Reshaping a nanobody against a bacterial GNAT acetyltransferase

A proline, set in a strand between a lysine and a short loop, offers its nonpolar ring at the site studied here. The target is a bacterial acetyltransferase of the GNAT family, and the binder is a nanobody of 115 residues. Every structure and outcome below comes from computational prediction, not from measurement.

Target sequence: MKNEIIAKTKVIPATLDDYPIVRNMAQLYIYDASRGCGFSLNKQGLYQYRDYKEYFENSDRAAYIVKVENELAGFVLLNKVCAYAESEWNVGEFFILSKFQGQGVGKEVAKKVWQLHPGKWEVPVVPQNRSALVFWRSIISNVTNNQYKEEMKDVERGQDQVQRVIFSFAVL

Starting nanobody: QVQLVESGGGLVQAGGSLRLSCAASGFDSSLLPAYWYRQAPGKEREWVAAISRSGSYTEYADSVKGRFTISRDNAKNTVYLQMNSLKPEDTAVYYCYVRYKKGYWGQGTQVTVSA

Here is the predicted structure of the unmutated complex.
Amino acid sequence: MKNEIIAKTKVIPATLDDYPIVRNMAQLYIYDASRGCGFSLNKQGLYQYRDYKEYFENSDRAAYIVKVENELAGFVLLNKVCAYAESEWNVGEFFILSKFQGQGVGKEVAKKVWQLHPGKWEVPVVPQNRSALVFWRSIISNVTNNQYKEEMKDVERGQDQVQRVIFSFAVL
Amino acid sequence: QVQLVESGGGLVQAGGSLRLSCAASGFDSSLLPAYWYRQAPGKEREWVAAISRSGSYTEYADSVKGRFTISRDNAKNTVYLQMNSLKPEDTAVYYCYVRYKKGYWGQGTQVTVSA
């Protein structure tokens, strides 16, 4: 039942021992994202994701594993690479396994992460990802009582400039 | 010089209570969330509880919810785990954990719950 699943949702800090688990789930995450973006596999049949190890080795980053009733259900990667100077945290990567989607797990995970790290937040969304825009707008508007900013910005990704919709808000 | 030191472990009969402490030194732990983990013999280390930097938000593994309470005293740079209604399956080495610049673990404190 939906209420039982939400009540059994846990956000658990990922330690270095959990890095291989998050790396494996990142393959699922990138596959899901690739439906709109067309990412390519390497010769070993894997997607390349260059930055996620830093979430376990760098103090300005954090990693969480999501579990529902002790079953792996996703991960969250946080960093401090923000578009606005006043922002303290950025949701870098957010993945909920498809069997747990549409059941309130994502909303519960986001709220728990923000409660662990209160302050000024950003959530960047690829503008073409309409479902992510709907998801994040709904949660952020609810949590902040509509006290948030939603703005299209050019941001740096490696040597390139890319567009993102940036949600910015405070969690007390 | 960053250090986490757990204390308060010991032998206790089922149904009993223990209070664990994790004293931090070499950094200001009040700026960070803190966590308790445990590891039973032959098993993987498992998460037990989390607390936000102010102590206003707490979270627990289902196996300990309602029996264990995490708290902190930021003036003392210390995190606590109050363990009530202990069961033999709670027998483990208990570790505190923080992300300061990297993950730091304490040395652990043994909790043994006899039937």

Numbering runs sequentially along each chain, without an antibody scheme. At the start, the nanobody's Tyr35, Tyr37 and Trp47 gather around that proline, the target's Pro13. Its CDR2 loop faces the target helix bearing Lys112, Gln115 and Leu116, while CDR3 reaches the target's stretch from Tyr55 to Arg61. All swaps are in the nanobody, and each candidate is compared with the parent, the best design so far.

1. What comes of changing glutamate 59 to aspartate in CDR2? The swap is predicted to boost binding greatly, and the candidate becomes the parent. Both acids form salt bridges with the target's Lys10 and Lys112, so the contacts alone do not explain the gain. Aspartate is one carbon shorter and may hold its charge there with less flexibility to give up.

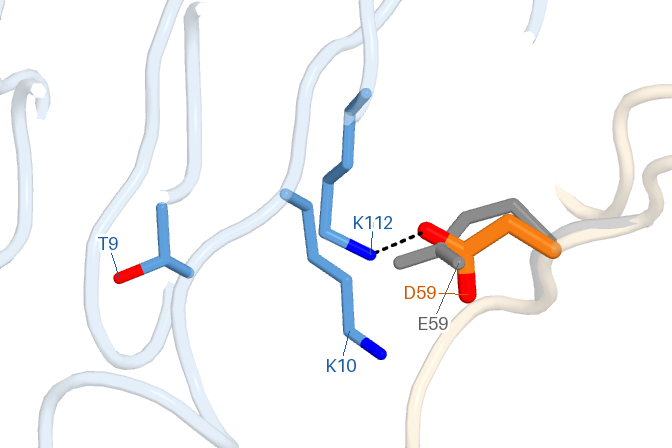
Glutamate 59 to aspartate near the target's Lys10 and Lys112, with the old side chain gray, the new one orange and target residues blue. Here and below, any dashes link polar atoms that lie close in one sampled model; the text goes by what most predictions agree on, which may be fewer bonds.

2. How does proline 33 to arginine in CDR1 fare alongside alanine 50 to valine in CDR2? The pair scores far below the parent and is dropped. Pro33 rests against the target's His117, and arginine adds a hydrogen bond to it. Both new side chains press on the target's Leu116, which Ala50 only grazes. However, the nanobody's Tyr35 loses its hydrogen bond to the target's Tyr64, and its Tyr37 leaves the Pro13 ring. Added bulk from either swap may shift the binder.

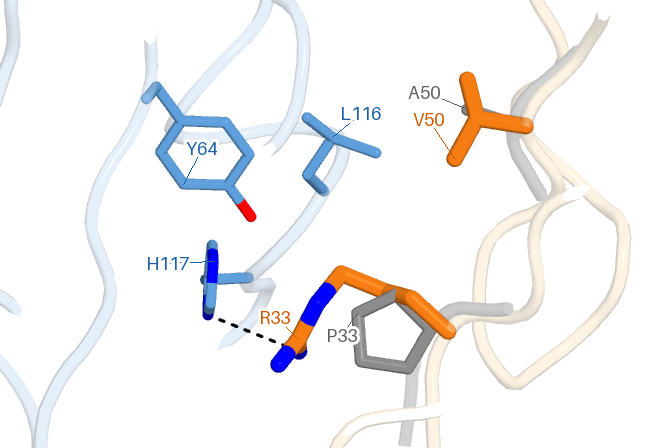
Proline 33 to arginine and alanine 50 to valine, with the target's Tyr64, Leu116 and His117.

3. What about tyrosine 57 to phenylalanine in CDR2 with arginine 99 to glutamine in CDR3? This candidate is predicted to bind more tightly, and both swaps carry forward. Phe57 lies against the target's Lys112, Gln115 and Leu116 just as tyrosine does, so the hydroxyl seems dispensable. Gln99 keeps hydrogen bonds to the target backbone at Tyr55 and Arg61, giving up arginine's bond to Asn58 and contact with Phe56. The contacts show no obvious source of the gain, and neither swap can claim it alone.

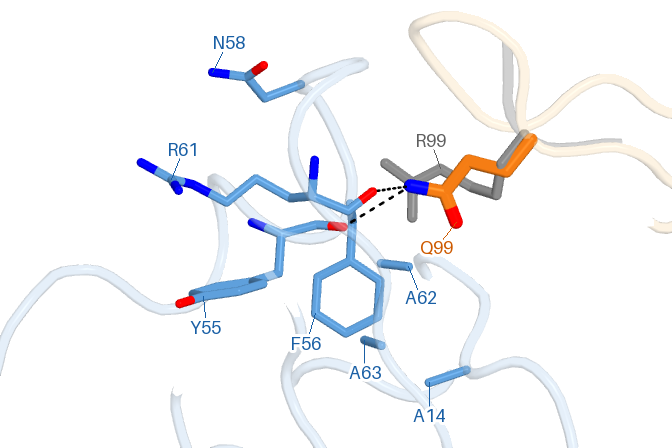
Arginine 99 to glutamine, with the target's Tyr55, Phe56, Asn58 and Arg61.

4. How does CDR3 take tyrosine 97 to asparagine plus lysine 101 to glutamate? The combination is computed to be highly unfavorable, and the parent stays. Asn97 loses the tyrosine's contact with the target's Thr15. Lys101 pairs backbone to backbone with the target's Asn58 and Ser59, whereas Glu101 just brushes its Glu57, a like charge. The nanobody's Gln99 trades its two backbone partners for the target's Ala14, and its Asp59 loses the bridge to Lys10, suggesting a wider shift.

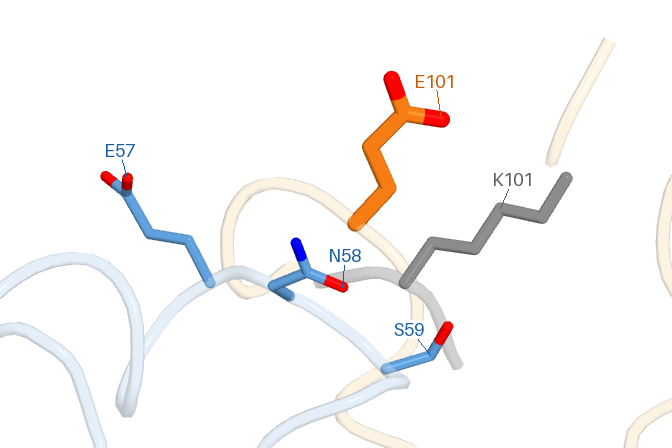
Lysine 101 to glutamate, with the target's Glu57, Asn58 and Ser59.

5. What happens with proline 33 to tyrosine and, in CDR3, lysine 102 to arginine? The pair is predicted to diminish binding sharply and is set aside. In the parent, Pro33 meets the target's His117 and Lys102 hardly reaches its Phe56. The candidate has no reliable modelled arrangement, so its contacts cannot be read.

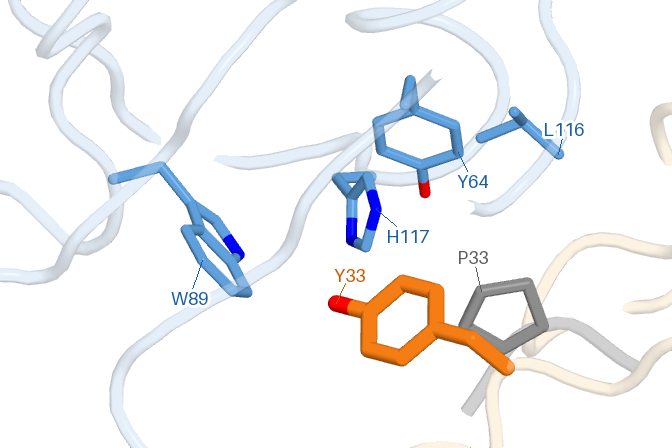
Proline 33 to tyrosine, with the target's Tyr64, Leu116 and His117.

6. And proline 33 to valine by itself? It scores below the parent, which stays. Valine keeps the contact with the target's His117 and adds one with Leu116, yet more contact does not help. Proline's ring restrains the backbone, so it may give CDR1 a shape that valine, arginine and tyrosine do not maintain.

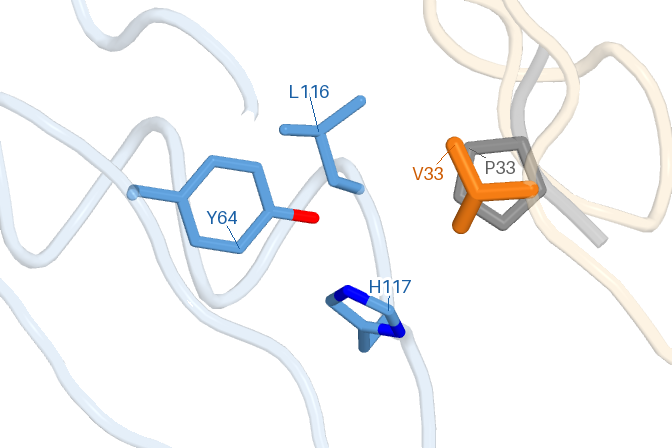
Proline 33 to valine, with the target's Tyr64, Leu116 and His117.

7. What does lysine 102 to arginine do alone? It is predicted to be tolerated, with no real change, and is not adopted. Both positive side chains only skim the target's Phe56. This points to Tyr33 as the likelier cause of the loss in candidate 5.

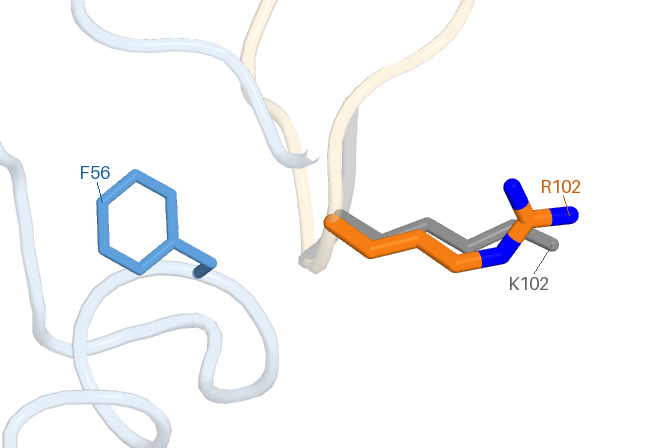
Lysine 102 to arginine, with the target's Phe56.

8. How does CDR2 respond to serine 52 to glutamate with phenylalanine 57 to leucine? This candidate is predicted to bind far more weakly and is discarded. Ser52 and Phe57 both lean on the target's Leu116, and no dependable complex emerges once they are replaced. A charge beside that leucine could be costly, as could losing the flat ring, but the two effects cannot be separated.

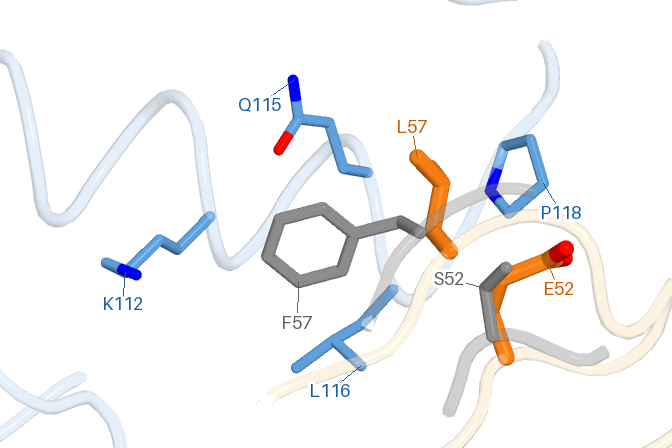
Serine 52 to glutamate and phenylalanine 57 to leucine, with the target's Lys112, Gln115 and Leu116.

9. What if phenylalanine 57 to leucine comes with tyrosine 35 to valine in CDR1? The pair is predicted to be severely damaging, so the parent stands. Tyr35 covers the target's Pro13 and hydrogen bonds to its Tyr64, while Phe57 lies along the target helix. With both rings gone, the binder's placement is uncertain. Leu57 never appears alone, so its share of the loss is unknown.

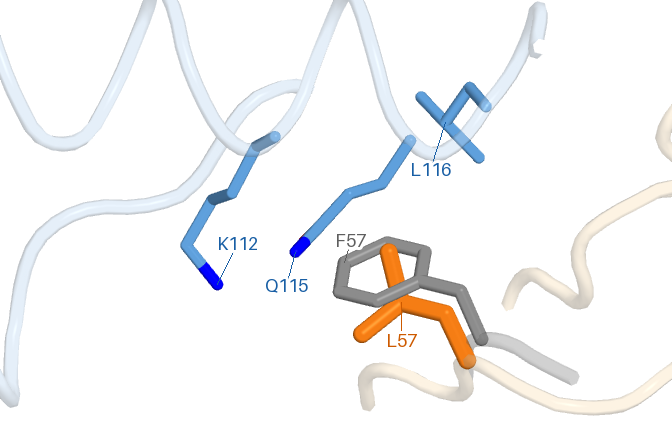
Phenylalanine 57 to leucine, with the target's Lys112, Gln115 and Leu116.

10. What follows from proline 33 to tyrosine with aspartate 59 to tryptophan? The candidate scores far below the parent and is left behind. No trustworthy binding geometry is found. Tryptophan cannot reproduce the salt bridges to the target's Lys10 and Lys112, but Tyr33, replacing the proline beside the target's His117, is already suspect.

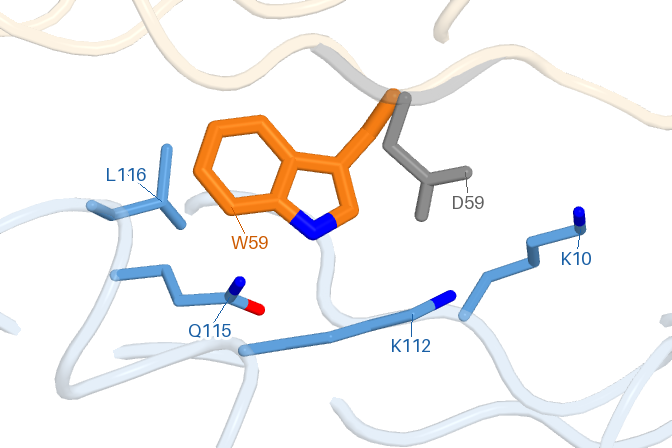
Aspartate 59 to tryptophan, laid onto the parent's pose, with the target's Lys10, Lys112, Gln115 and Leu116.

11. How about aspartate 59 to serine alone? The swap is computed to be strongly unfavorable and is not kept. Again the complex cannot be modelled with confidence. Serine is small and polar but neutral, so the likely problem is the missing negative charge between the target's Lys10 and Lys112.

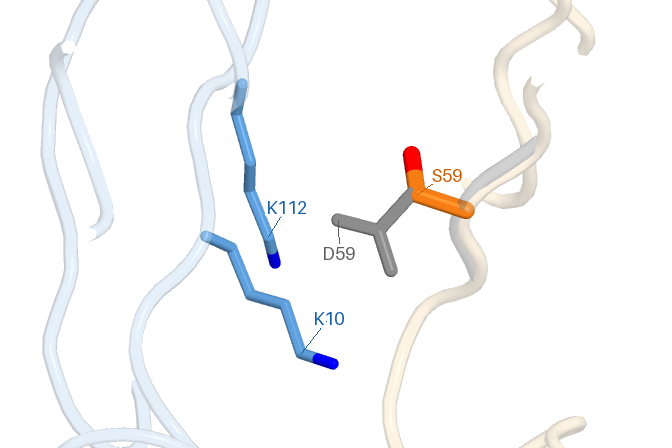
Aspartate 59 to serine, laid onto the parent's pose, with the target's Lys10 and Lys112.

12. What is the effect of tyrosine 35 to isoleucine? It is predicted to diminish binding greatly, and the parent remains. Isoleucine still touches the target's Pro13 but cannot hydrogen bond to its Tyr64. The nanobody's Tyr37 and Gln99 gain contacts, while its Trp47 and Asp59 lose the target's Lys10 and its Lys101 loses the backbone bond to Ser59. Nonpolar contact alone seems insufficient to keep the binder seated.

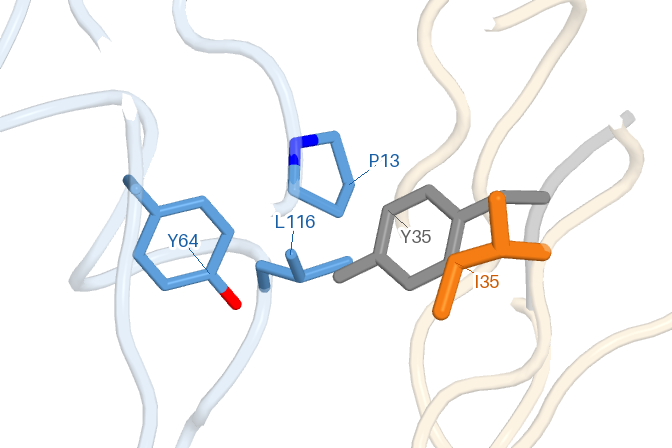
Tyrosine 35 to isoleucine, with the target's Pro13, Tyr64 and Leu116.

13. Where does tyrosine 97 to serine lead? This candidate is predicted to bind more weakly and is passed over. Serine makes no lasting contact where tyrosine meets the target's Thr15. The nanobody's Gln99 and Lys101 also lose bonds to the target backbone at Tyr55, Arg61 and Ser59. As candidate 4 also suggests, the ring may support the rest of CDR3.

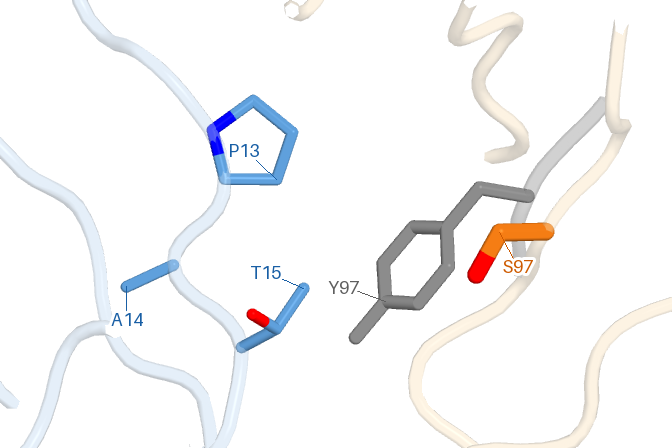
Tyrosine 97 to serine, with the target's Pro13, Ala14 and Thr15.

14. How does tyrosine 35 to arginine compare? It scores far below the parent and is rejected. Arginine touches the target's Pro13 but bonds to the Ala14 backbone instead of Tyr64. The nanobody's Tyr37, Tyr97 and Gln99 pick up contacts, while its Trp47, Asp59 and Tyr60 all let go of the target's Lys10. As with isoleucine, losing the Tyr64 bond accompanies a loosening at that lysine.

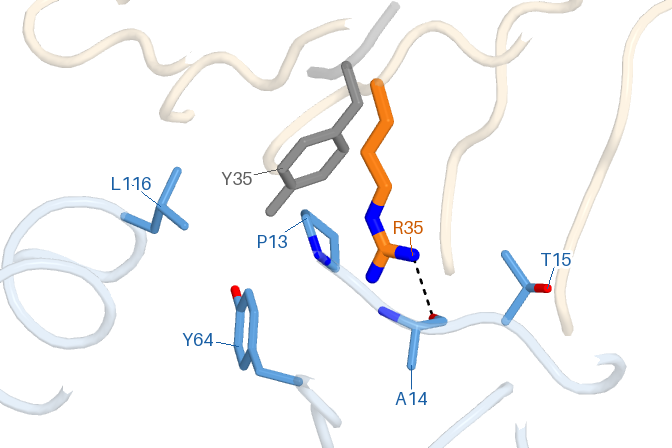
Tyrosine 35 to arginine, with the target's Pro13, Ala14 and Tyr64.

15. What does serine 52 to asparagine bring? The swap is predicted to be advantageous and joins the parent. Asparagine keeps serine's contact with the target's Leu116 and adds a hydrogen bond to the backbone of its Gln115. The slightly longer, neutral side chain probably reaches a partner that serine cannot.

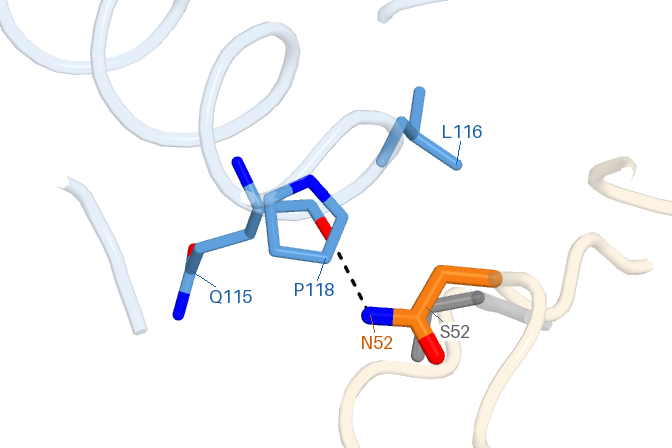
Serine 52 to asparagine, with the target's Gln115, Leu116 and Pro118.

16. And asparagine 52 to methionine? It is predicted to bind much more weakly, so Asn52 stays. Methionine gives up both the Gln115 bond and the Leu116 contact on the target, settling against Pro118 instead. The nanobody's Tyr37 also slips off the target's Pro13 ring. A long nonpolar chain seems to fit poorly here.

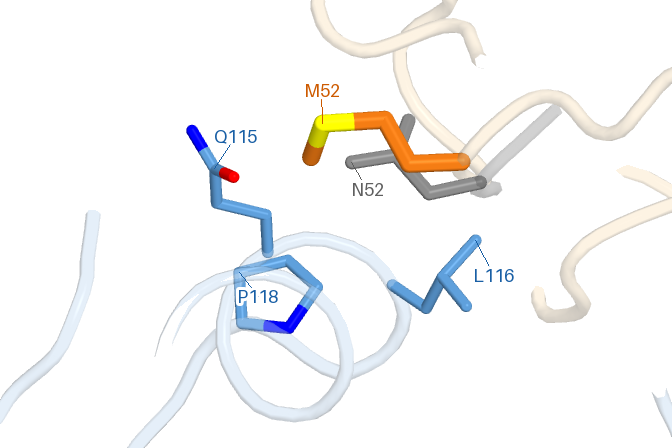
Asparagine 52 to methionine, with the target's Gln115, Leu116 and Pro118.

The best design overall is candidate 15, carrying Asn52, Phe57, Asp59 and Gln99. It scores far above the starting nanobody, and its interface is predicted with confidence.

Final nanobody: QVQLVESGGGLVQAGGSLRLSCAASGFDSSLLPAYWYRQAPGKEREWVAAINRSGSFTDYADSVKGRFTISRDNAKNTVYLQMNSLKPEDTAVYYCYVQYKKGYWGQGTQVTVSA

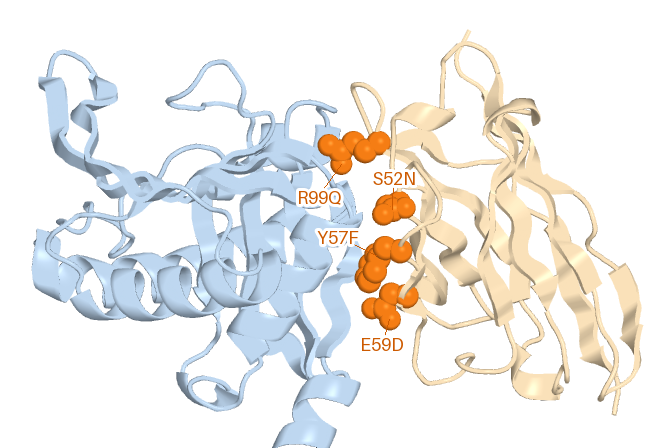
The final complex, with the target pale blue, the binder pale orange and the side chains that differ from the start as orange spheres.

So what does this target want? The predictions favor aromatic residues around its Pro13 and Thr15: the binder's Tyr35, with its bond to the target's Tyr64, and Tyr97, alongside the untested framework residues Tyr37, Trp47 and Trp105. They favor a short acid at binder position 59. In the final model, Asp59 pairs with the target's Lys112, while the binder's Asp62 takes Lys8 and Lys10.

Along the target helix, the predictions favor a small amide at binder position 52 and are consistent with an aromatic ring at 57. Proline is preferred at 33, glutamine at 99 can bond to the target backbone, and 102 accepts lysine or arginine. The changes to avoid are neutralizing 59, removing the tyrosines at 35 or 97, and placing long or bulky side chains at 33 or 52, even when they make new contacts.